# Designing a nanobody against a RelE/ParE family toxin

The target is a bacterial type II toxin-antitoxin system toxin of the RelE/ParE family.

Target sequence: MSFRVRISPEAERQVRELEGWWAANRPAARTSFKEALSAVVGHISRMPSIGRPCDDIQLPGVRRLLIEGTPYAVFYSVDREATEILIAAVWSRARGSSPPVP

Starting nanobody, numbered sequentially along the chain: EVQLVESGGGTVQPGGSLRLSCEVSGTDDDINTMGWDRQAPGKQRELVATIVGEFFTNYADSVKGRFAISRDKDKNTVYLEMNNLKPEDTAVYYCDVIIYRRRQPLFEHSWGQGTQVTVSS

Structure prediction before any mutation:
Amino acid sequence: MSFRVRISPEAERQVRELEGWWAANRPAARTSFKEALSAVVGHISRMPSIGRPCDDIQLPGVRRLLIEGTPYAVFYSVDREATEILIAAVWSRARGSSPPVP
Amino acid sequence: EVQLVESGGGTVQPGGSLRLSCEVSGTDDDINTMGWDRQAPGKQRELVATIVGEFFTNYADSVKGRFAISRDKDKNTVYLEMNNLKPEDTAVYYCDVIIYRRRQPLFEHSWGQGTQVTVSS
Repeated sequence: MSFRVRISPEAERQVRELEGWWAANRPAARTSFKEALSAVVGHISRMPSIGRPCDDIQLPGVRRLLIEGTPYAVFYSVDREATEILIAAVWSRARGSSPPVP
Repeated sequence: EVQLVESGGGTVQPGGSLRLSCEVSGTDDDINTMGWDRQAPGKQRELVATIVGEFFTNYADSVKGRFAISRDKDKNTVYLEMNNLKPEDTAVYYCDVIIYRRRQPLFEHSWGQGTQVTVSS
């Protein structure tokens, strides 16, 4: 069973910014940022519980999964009744701050 | 309407090889991920291999070194080269692609009807 994956407007904006930065600063990378993010979409759609729960009290019900090869993670929530995932943010974990989620 | 056309299944002896292919048509949206699942009798469906772009591949441990996934860069076609086949590889193999629908935006799976692979003496 595979989940549909939606992306919030905030996460979409974050992805566009990160894709631009990656293209400019990692032109020799074998895997583009878009491809690395696409792999995460594949993983969470098949195994919604694969990401670690965010134990931060400001993010109840949100899980995170690292985008391999980057310092960024996908922050997402799972609606099992609708068989859907919402990507709420794509954000750096390097500083420990919570992402701006609506 | 997205259509997946699978081919290349069949019966082979142990140690044999098969090449599966899956052509995706009927959409102008981006193909995010292409891959193969399989389901053996009495078992749960399992991921076999995935490919993102041309080079970002992932394999189940049970098939590493024996199976190779690839895609045609000019077509929406994914391949699975299966070498040194074993009776344990007997299963229905399903093409499984993720479409990115930009106008939604939404990532959505599409599956083929499956192709039988049988490895027997």

Every structure and every change in binding described here comes from computation, not measurement.

## CDR3 along the target's strand

How does the starting nanobody respond to F55W/I98S/P105Y, one swap in CDR2 and two in CDR3?

Result: Predicted affinity falls. W55 rests against target R30, while Y105 adds a backbone hydrogen bond to target I7 and reaches P9 and E12. However, S98 gives up isoleucine's light contact with target G42 and S45, and binder E108 and H109 lose some packing. No single swap can be blamed, and the start remains the working design.

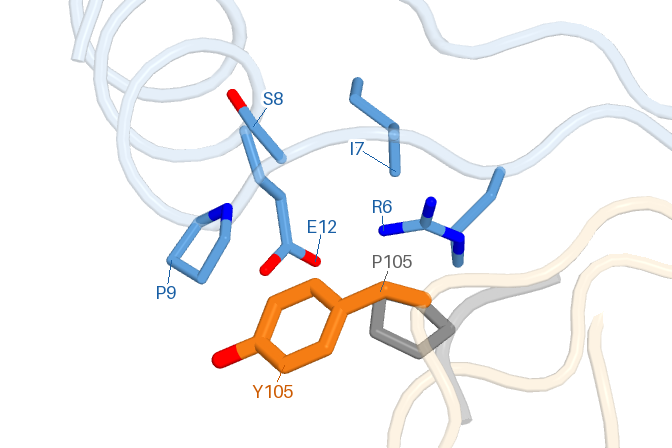
P105Y beside target I7, P9 and E12, with the old side chain gray, the new one orange and target residues blue. Each close-up shows one of several predicted models, with close polar atoms joined by dashes; the text goes by what most predictions agree on, which may be fewer bonds.

What about T33S/V52K/P105L, which alters all three CDRs?

Result: This design scores far below the start. L105 makes the same target contacts as Y105, and S33, like threonine, only grazes target S38. K52 trades packing on target E35 for S38 and A39, and binder F56 loses touch with A39. These shifts do not clearly explain so large a drop.

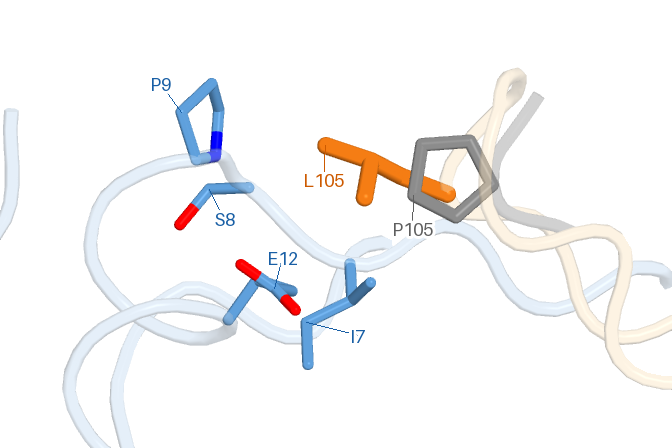
P105L with target I7, P9 and E12.

What does P105R do alone?

Result: The modelled interaction gets stronger. Proline packed against target I7 but has no backbone NH to donate. R105 pairs backbone to backbone with I7, makes a further hydrogen bond to that residue's backbone, and extends over P9 and E12. Nearby, binder Y100 gains packing on I7, Q104 a backbone hydrogen bond with target R6, and E108 a salt bridge with target R4. The loop appears to fit the target's strand better, and this becomes the working design.

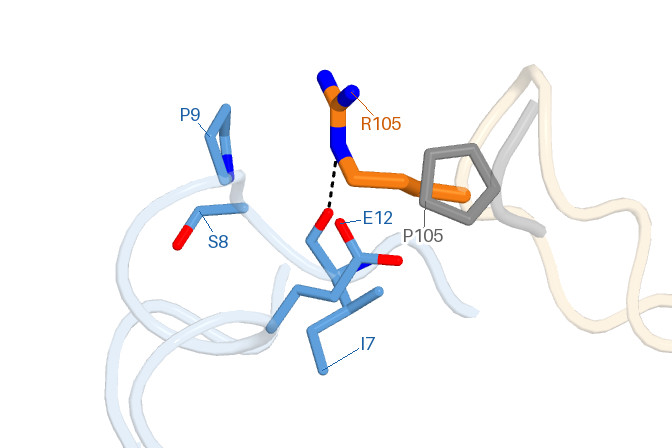
P105R with target I7, P9 and E12.

Further along CDR3, what is the effect of H109R?

Result: Computed binding stays about level. Both residues lie against target S2 and R46 and hydrogen bond with S45. Arginine adds hydrogen bonds to S2 and the G42 backbone, but brings its positive charge close to R46, which may cancel the gain. H109 stays.

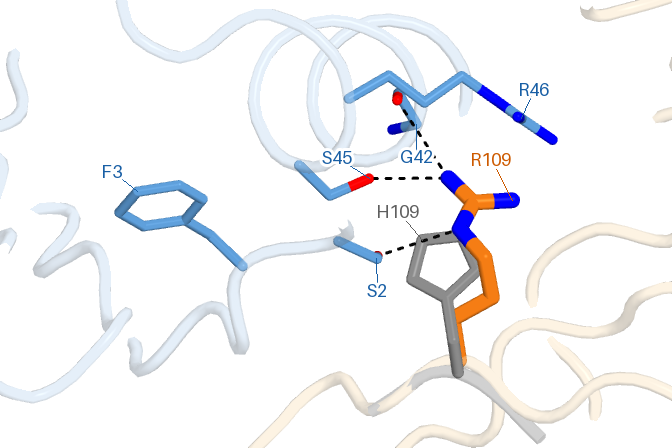
H109R among target S2, G42, S45 and R46.

How does the working design take D96W/F107L/E108W in CDR3?

Result: Predicted affinity falls sharply. No reliable bound structure emerges, so only the old contacts can guide us. D96 and E108 formed salt bridges with target R46 and R4, which tryptophan cannot do, and F107 covered target V5 and V41. Any of these swaps could be responsible.

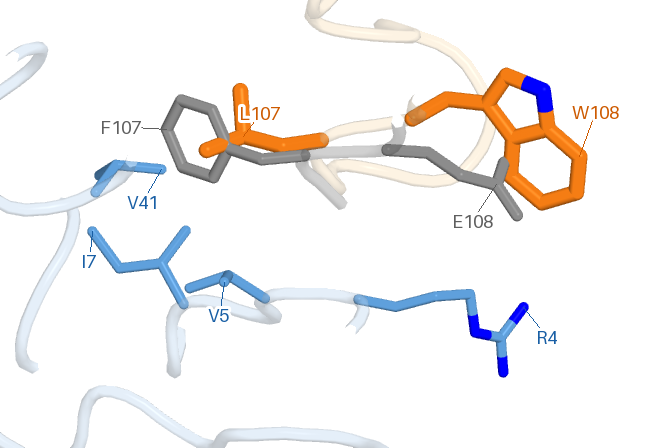
F107L and E108W laid onto the earlier design's pose, near target R4, V5 and V41.

## Position 98 and the middle of CDR3

Does it matter if binder position 98 holds an isomer of isoleucine, as in I98L?

Result: The design scores about even with the working design. I98 only brushed target G42 and S45, whereas L98 packs against V41 on the same helix. Either hydrophobic shape seems acceptable, and I98 is retained.

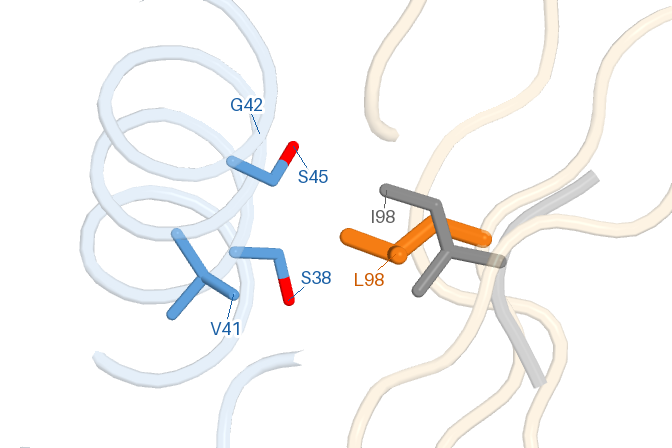
I98L facing target V41, G42 and S45.

What follows from the larger side chain of L106W?

Result: The modelled interaction gets much weaker. Tryptophan still lies against target R4 and R6, but its neighbours suffer. Binder Q104 loses its hydrogen bond with R6, and R105 loses its packing and one hydrogen bond at target I7, though it gains a salt bridge with E12. The bulky ring probably disturbs the loop's fit along the strand.

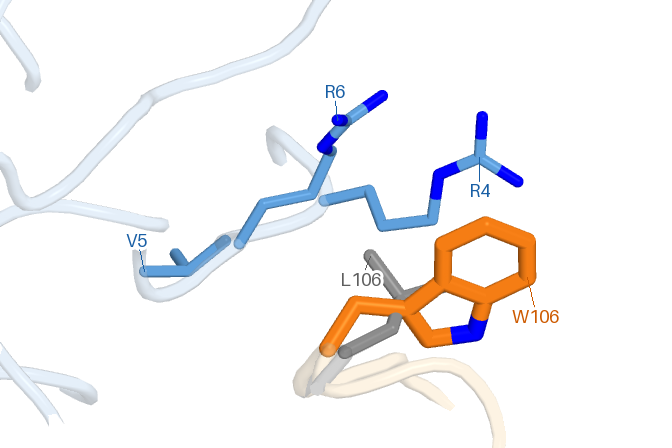
L106W over target R4, V5 and R6.

How does Y100D/R105K/L106I compare, with two of its three swaps chemically conservative?

Result: Computed binding goes down steeply. Y100 packed on target I7 and hydrogen bonded with E12, while D100 holds no lasting contact. K105 keeps the charge but loses the bonds to I7, merely skimming target V5 and R6. I106 still meets R4 and R6, yet binder Q104 and E108 let go of them. The grip on the strand loosens, though the swaps cannot be judged separately.

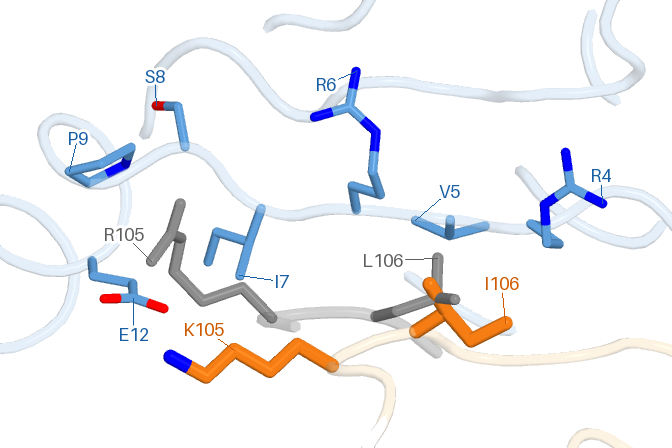
R105K and L106I along target R4 to E12.

What happens when I98S is made by itself?

Result: The swap is predicted to weaken binding greatly. Isoleucine had only marginal contact with target G42 and S45, and serine has nothing persistent, so the contacts hardly account for the size of the loss. Since leucine is tolerated, hydrophobic bulk here may support CDR3 or fill space beside the helix. The working design still carries only P105R.

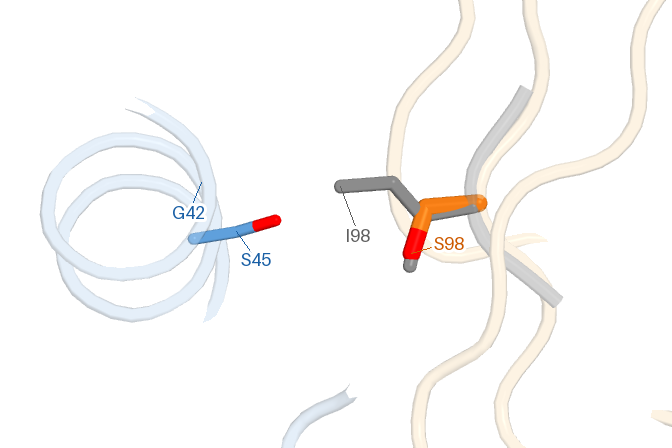
I98S opposite target G42 and S45.

## CDR2 and the flanks of CDR3

What comes of V52I/F56N/H109R, which joins two CDR2 swaps to one seen earlier?

Result: Predicted affinity rises. I52 keeps valine's contacts with target E35 and S38 and adds A39. N56 largely withdraws from the patch that phenylalanine covered, target T31, E35 and A39. R109 makes the same contacts as before. Because H109R alone changed little, the CDR2 swaps probably contribute, separately or in combination with it. All three enter the working design.

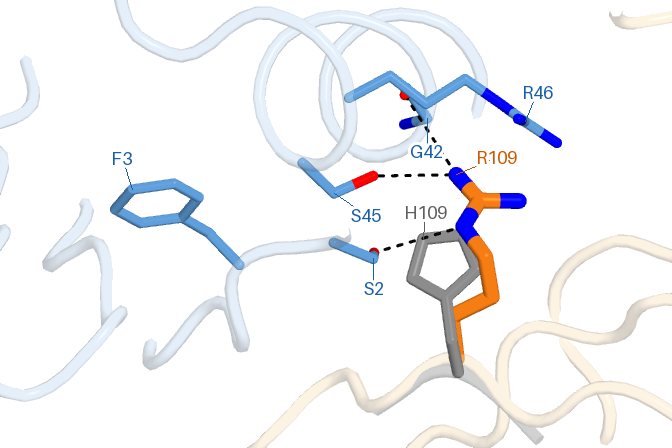
H109R with target S2, G42, S45 and R46.

Where does G53D/R105T/L106M leave this design?

Result: It scores far below the working design. In CDR2, D53 puts a negative charge near target E35, which glycine only grazed. T105 keeps the backbone pairing with target I7 but none of arginine's other contacts. M106 still covers target R4 and R6, while binder Q104 loses its bond to R6. Charge repulsion and lost packing are both plausible causes.

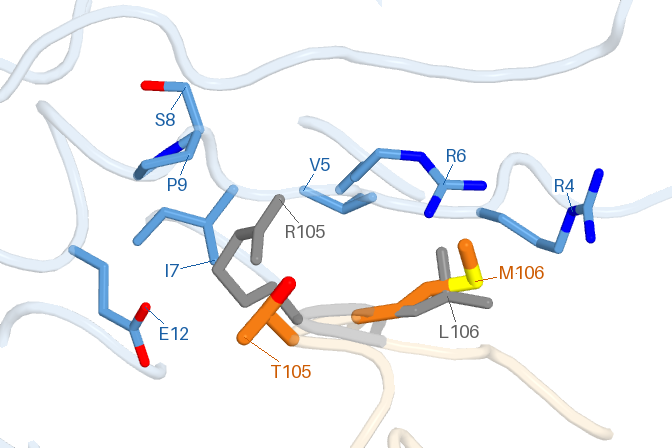
R105T and L106M along target R4 to E12.

What do the three CDR3 swaps I98Y/L106Y/R109I do together?

Result: Computed binding goes down a long way, and no dependable docked arrangement is found. Isoleucine cannot make R109's side-chain hydrogen bonds around target S2, G42 and S45. Tyrosine might also crowd the helix at binder position 98, or the strand at 106, as tryptophan seemed to.

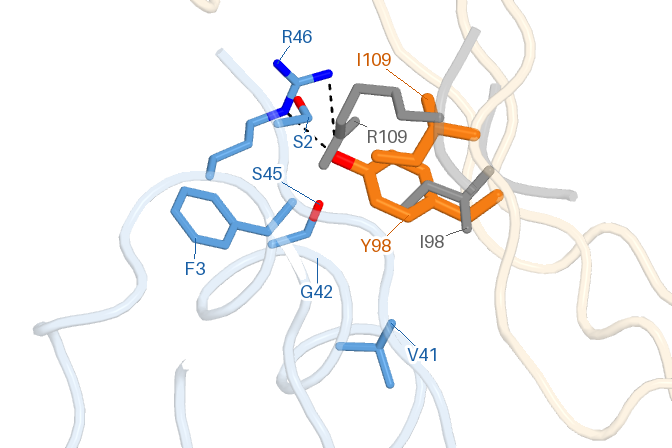
R109I and I98Y near target S2, V41, G42, S45 and R46.

Does exchanging a charge for a ring in CDR3, with R101Y, make a difference?

Result: Predicted affinity is essentially unchanged. Neither side chain stays in contact with the target. Elsewhere, binder D30 gains a salt bridge with target K34 and binder L47 packs against R46, without evident benefit. R101 remains.

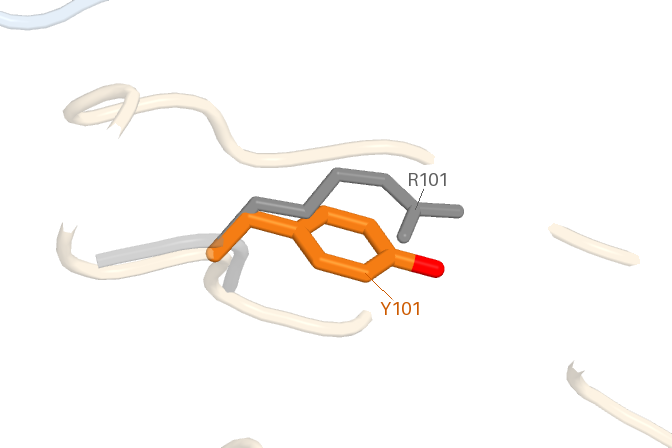
R101Y, with no target residue close enough to draw.

How does the interface respond to Y100L/R105W/R109E?

Result: The modelled interaction gets far weaker, with no trustworthy placement of the binder. Leucine lacks Y100's hydroxyl for bonding to target E12, and tryptophan replaces the flexible R105 beside target I7. E109 might be expected to suit target R46, but any such benefit fails to rescue the combination.

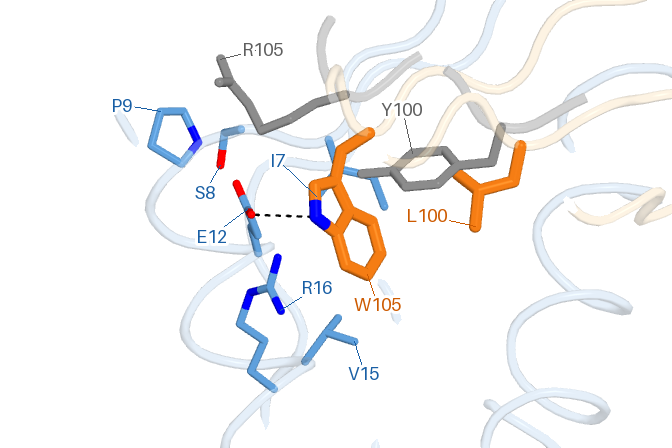
R105W and Y100L near target I7, P9 and E12.

What is one added hydroxyl worth in F107Y?

Result: Computed binding holds steady. Tyrosine keeps phenylalanine's backbone hydrogen bond with target V5 and its packing on V5 and V41. The shared ring seems to do the work on this hydrophobic patch, and F107 stays.

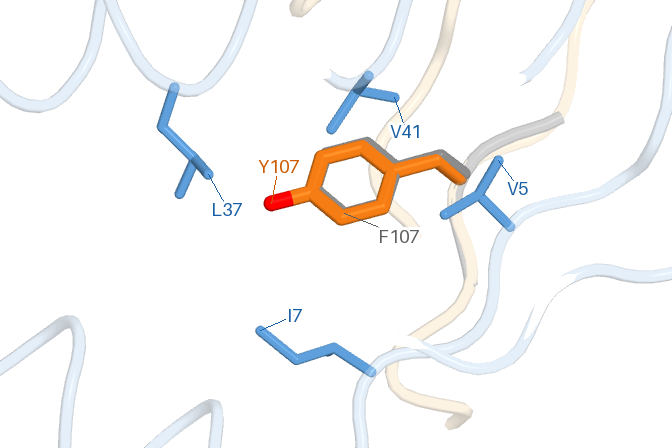
F107Y against target V5, I7, L37 and V41.

## Around the target's helix

In CDR1, what does T33S do without other swaps?

Result: It scores much the same as the working design. Threonine was only just in reach of target S38, and serine makes no regular contact, so its missing methyl group apparently matters little. T33 is kept.

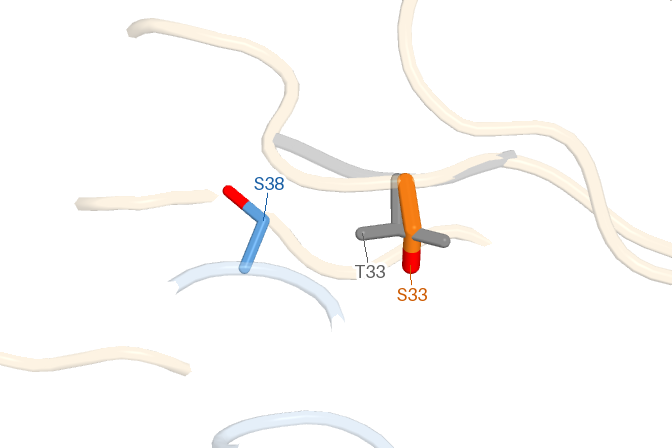
T33S near target S38.

What happens when D96G removes a side chain at the base of CDR3?

Result: Predicted affinity barely moves. The salt bridge from D96 to target R46 disappears, as does binder W111's packing on target S2. Framework residue D37 also pairs with R46, which may make D96 dispensable. The swap is not adopted.

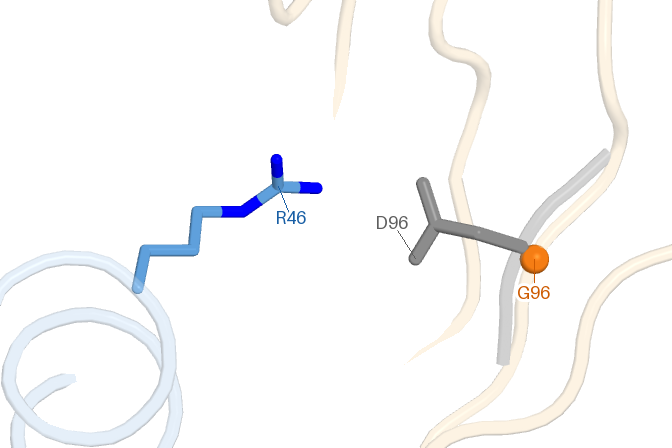
D96G beside target R46.

How does I52R fare, placing a positive charge in CDR2 near target E35?

Result: The modelled interaction is about as strong as before. Arginine packs against target E35, S38 and A39 just as isoleucine did, without forming a salt bridge. Its hydrocarbon stem may stand in for isoleucine, which the working design retains.

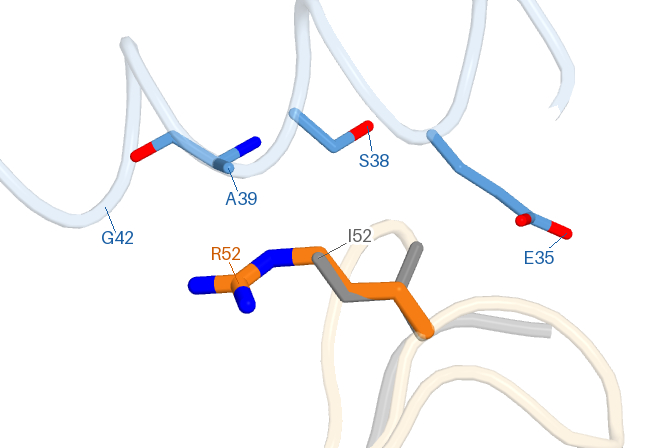
I52R along target E35, S38 and A39.

And what of I52Y/L106V/F107I, spanning helix and strand contacts?

Result: These swaps are predicted to weaken binding severely, and the complex cannot be modelled with confidence. Y52 brings a large ring to the site facing target E35, S38 and A39. V106 and I107 put smaller, beta-branched side chains where leucine met target R4 and R6 and phenylalanine met V5 and V41. Which change matters most is unresolved.

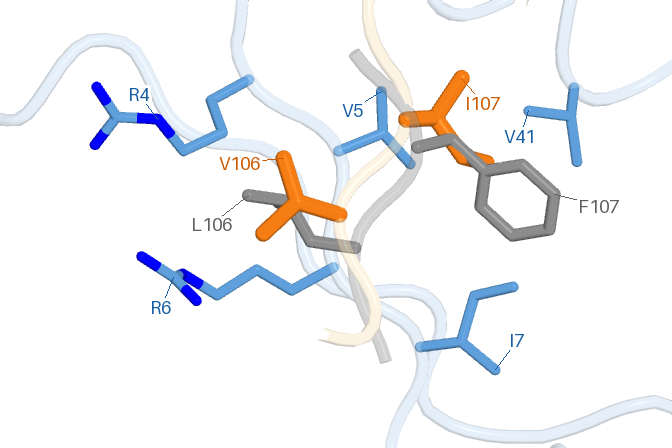
F107I and L106V near target R4, V5, R6 and V41.

## What this target wants

The best design overall carries V52I/F56N/P105R/H109R. Its predicted affinity is far above that of the start, and its interface is modelled with confidence.

Final sequence: EVQLVESGGGTVQPGGSLRLSCEVSGTDDDINTMGWDRQAPGKQRELVATIIGEFNTNYADSVKGRFAISRDKDKNTVYLEMNNLKPEDTAVYYCDVIIYRRRQRLFERSWGQGTQVTVSS

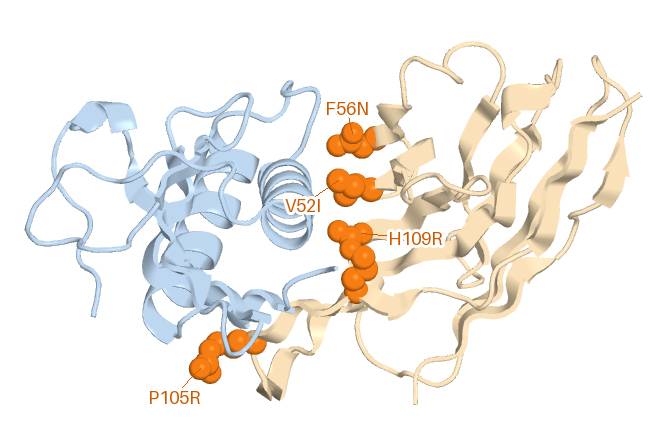
The whole final complex, with the target pale blue, the binder pale orange and side chains that differ from the start as orange spheres.

The predictions favor a CDR3 that lies along the target's R4 to I7 strand, held by backbone hydrogen bonds from binder positions 104, 105 and 107. Arginine at 105, reaching target I7, P9 and E12, is the only swap that improves computed binding alone. The favored neighbours are leucine at 106 over target R4 and R6, and phenylalanine or tyrosine at 107 over V5 and V41. Binder Y100 and E108 add contacts with target E12 and R4, though neither is tested alone.

Against the helix, the predictions favor isoleucine or leucine at binder position 98, despite its sparse contacts. Isoleucine or arginine at 52 covers target E35, S38 and A39. N56 and R109 belong to the best design without individual credit, and binder positions 33, 96 and 101 tolerate the single swaps tried.

The clearest things to avoid are serine at 98 and tryptophan at 106. Combinations that replace R105 or L106 also consistently lower predicted affinity, as does one that puts aspartate at 53 beside target E35, although the individual causes remain uncertain.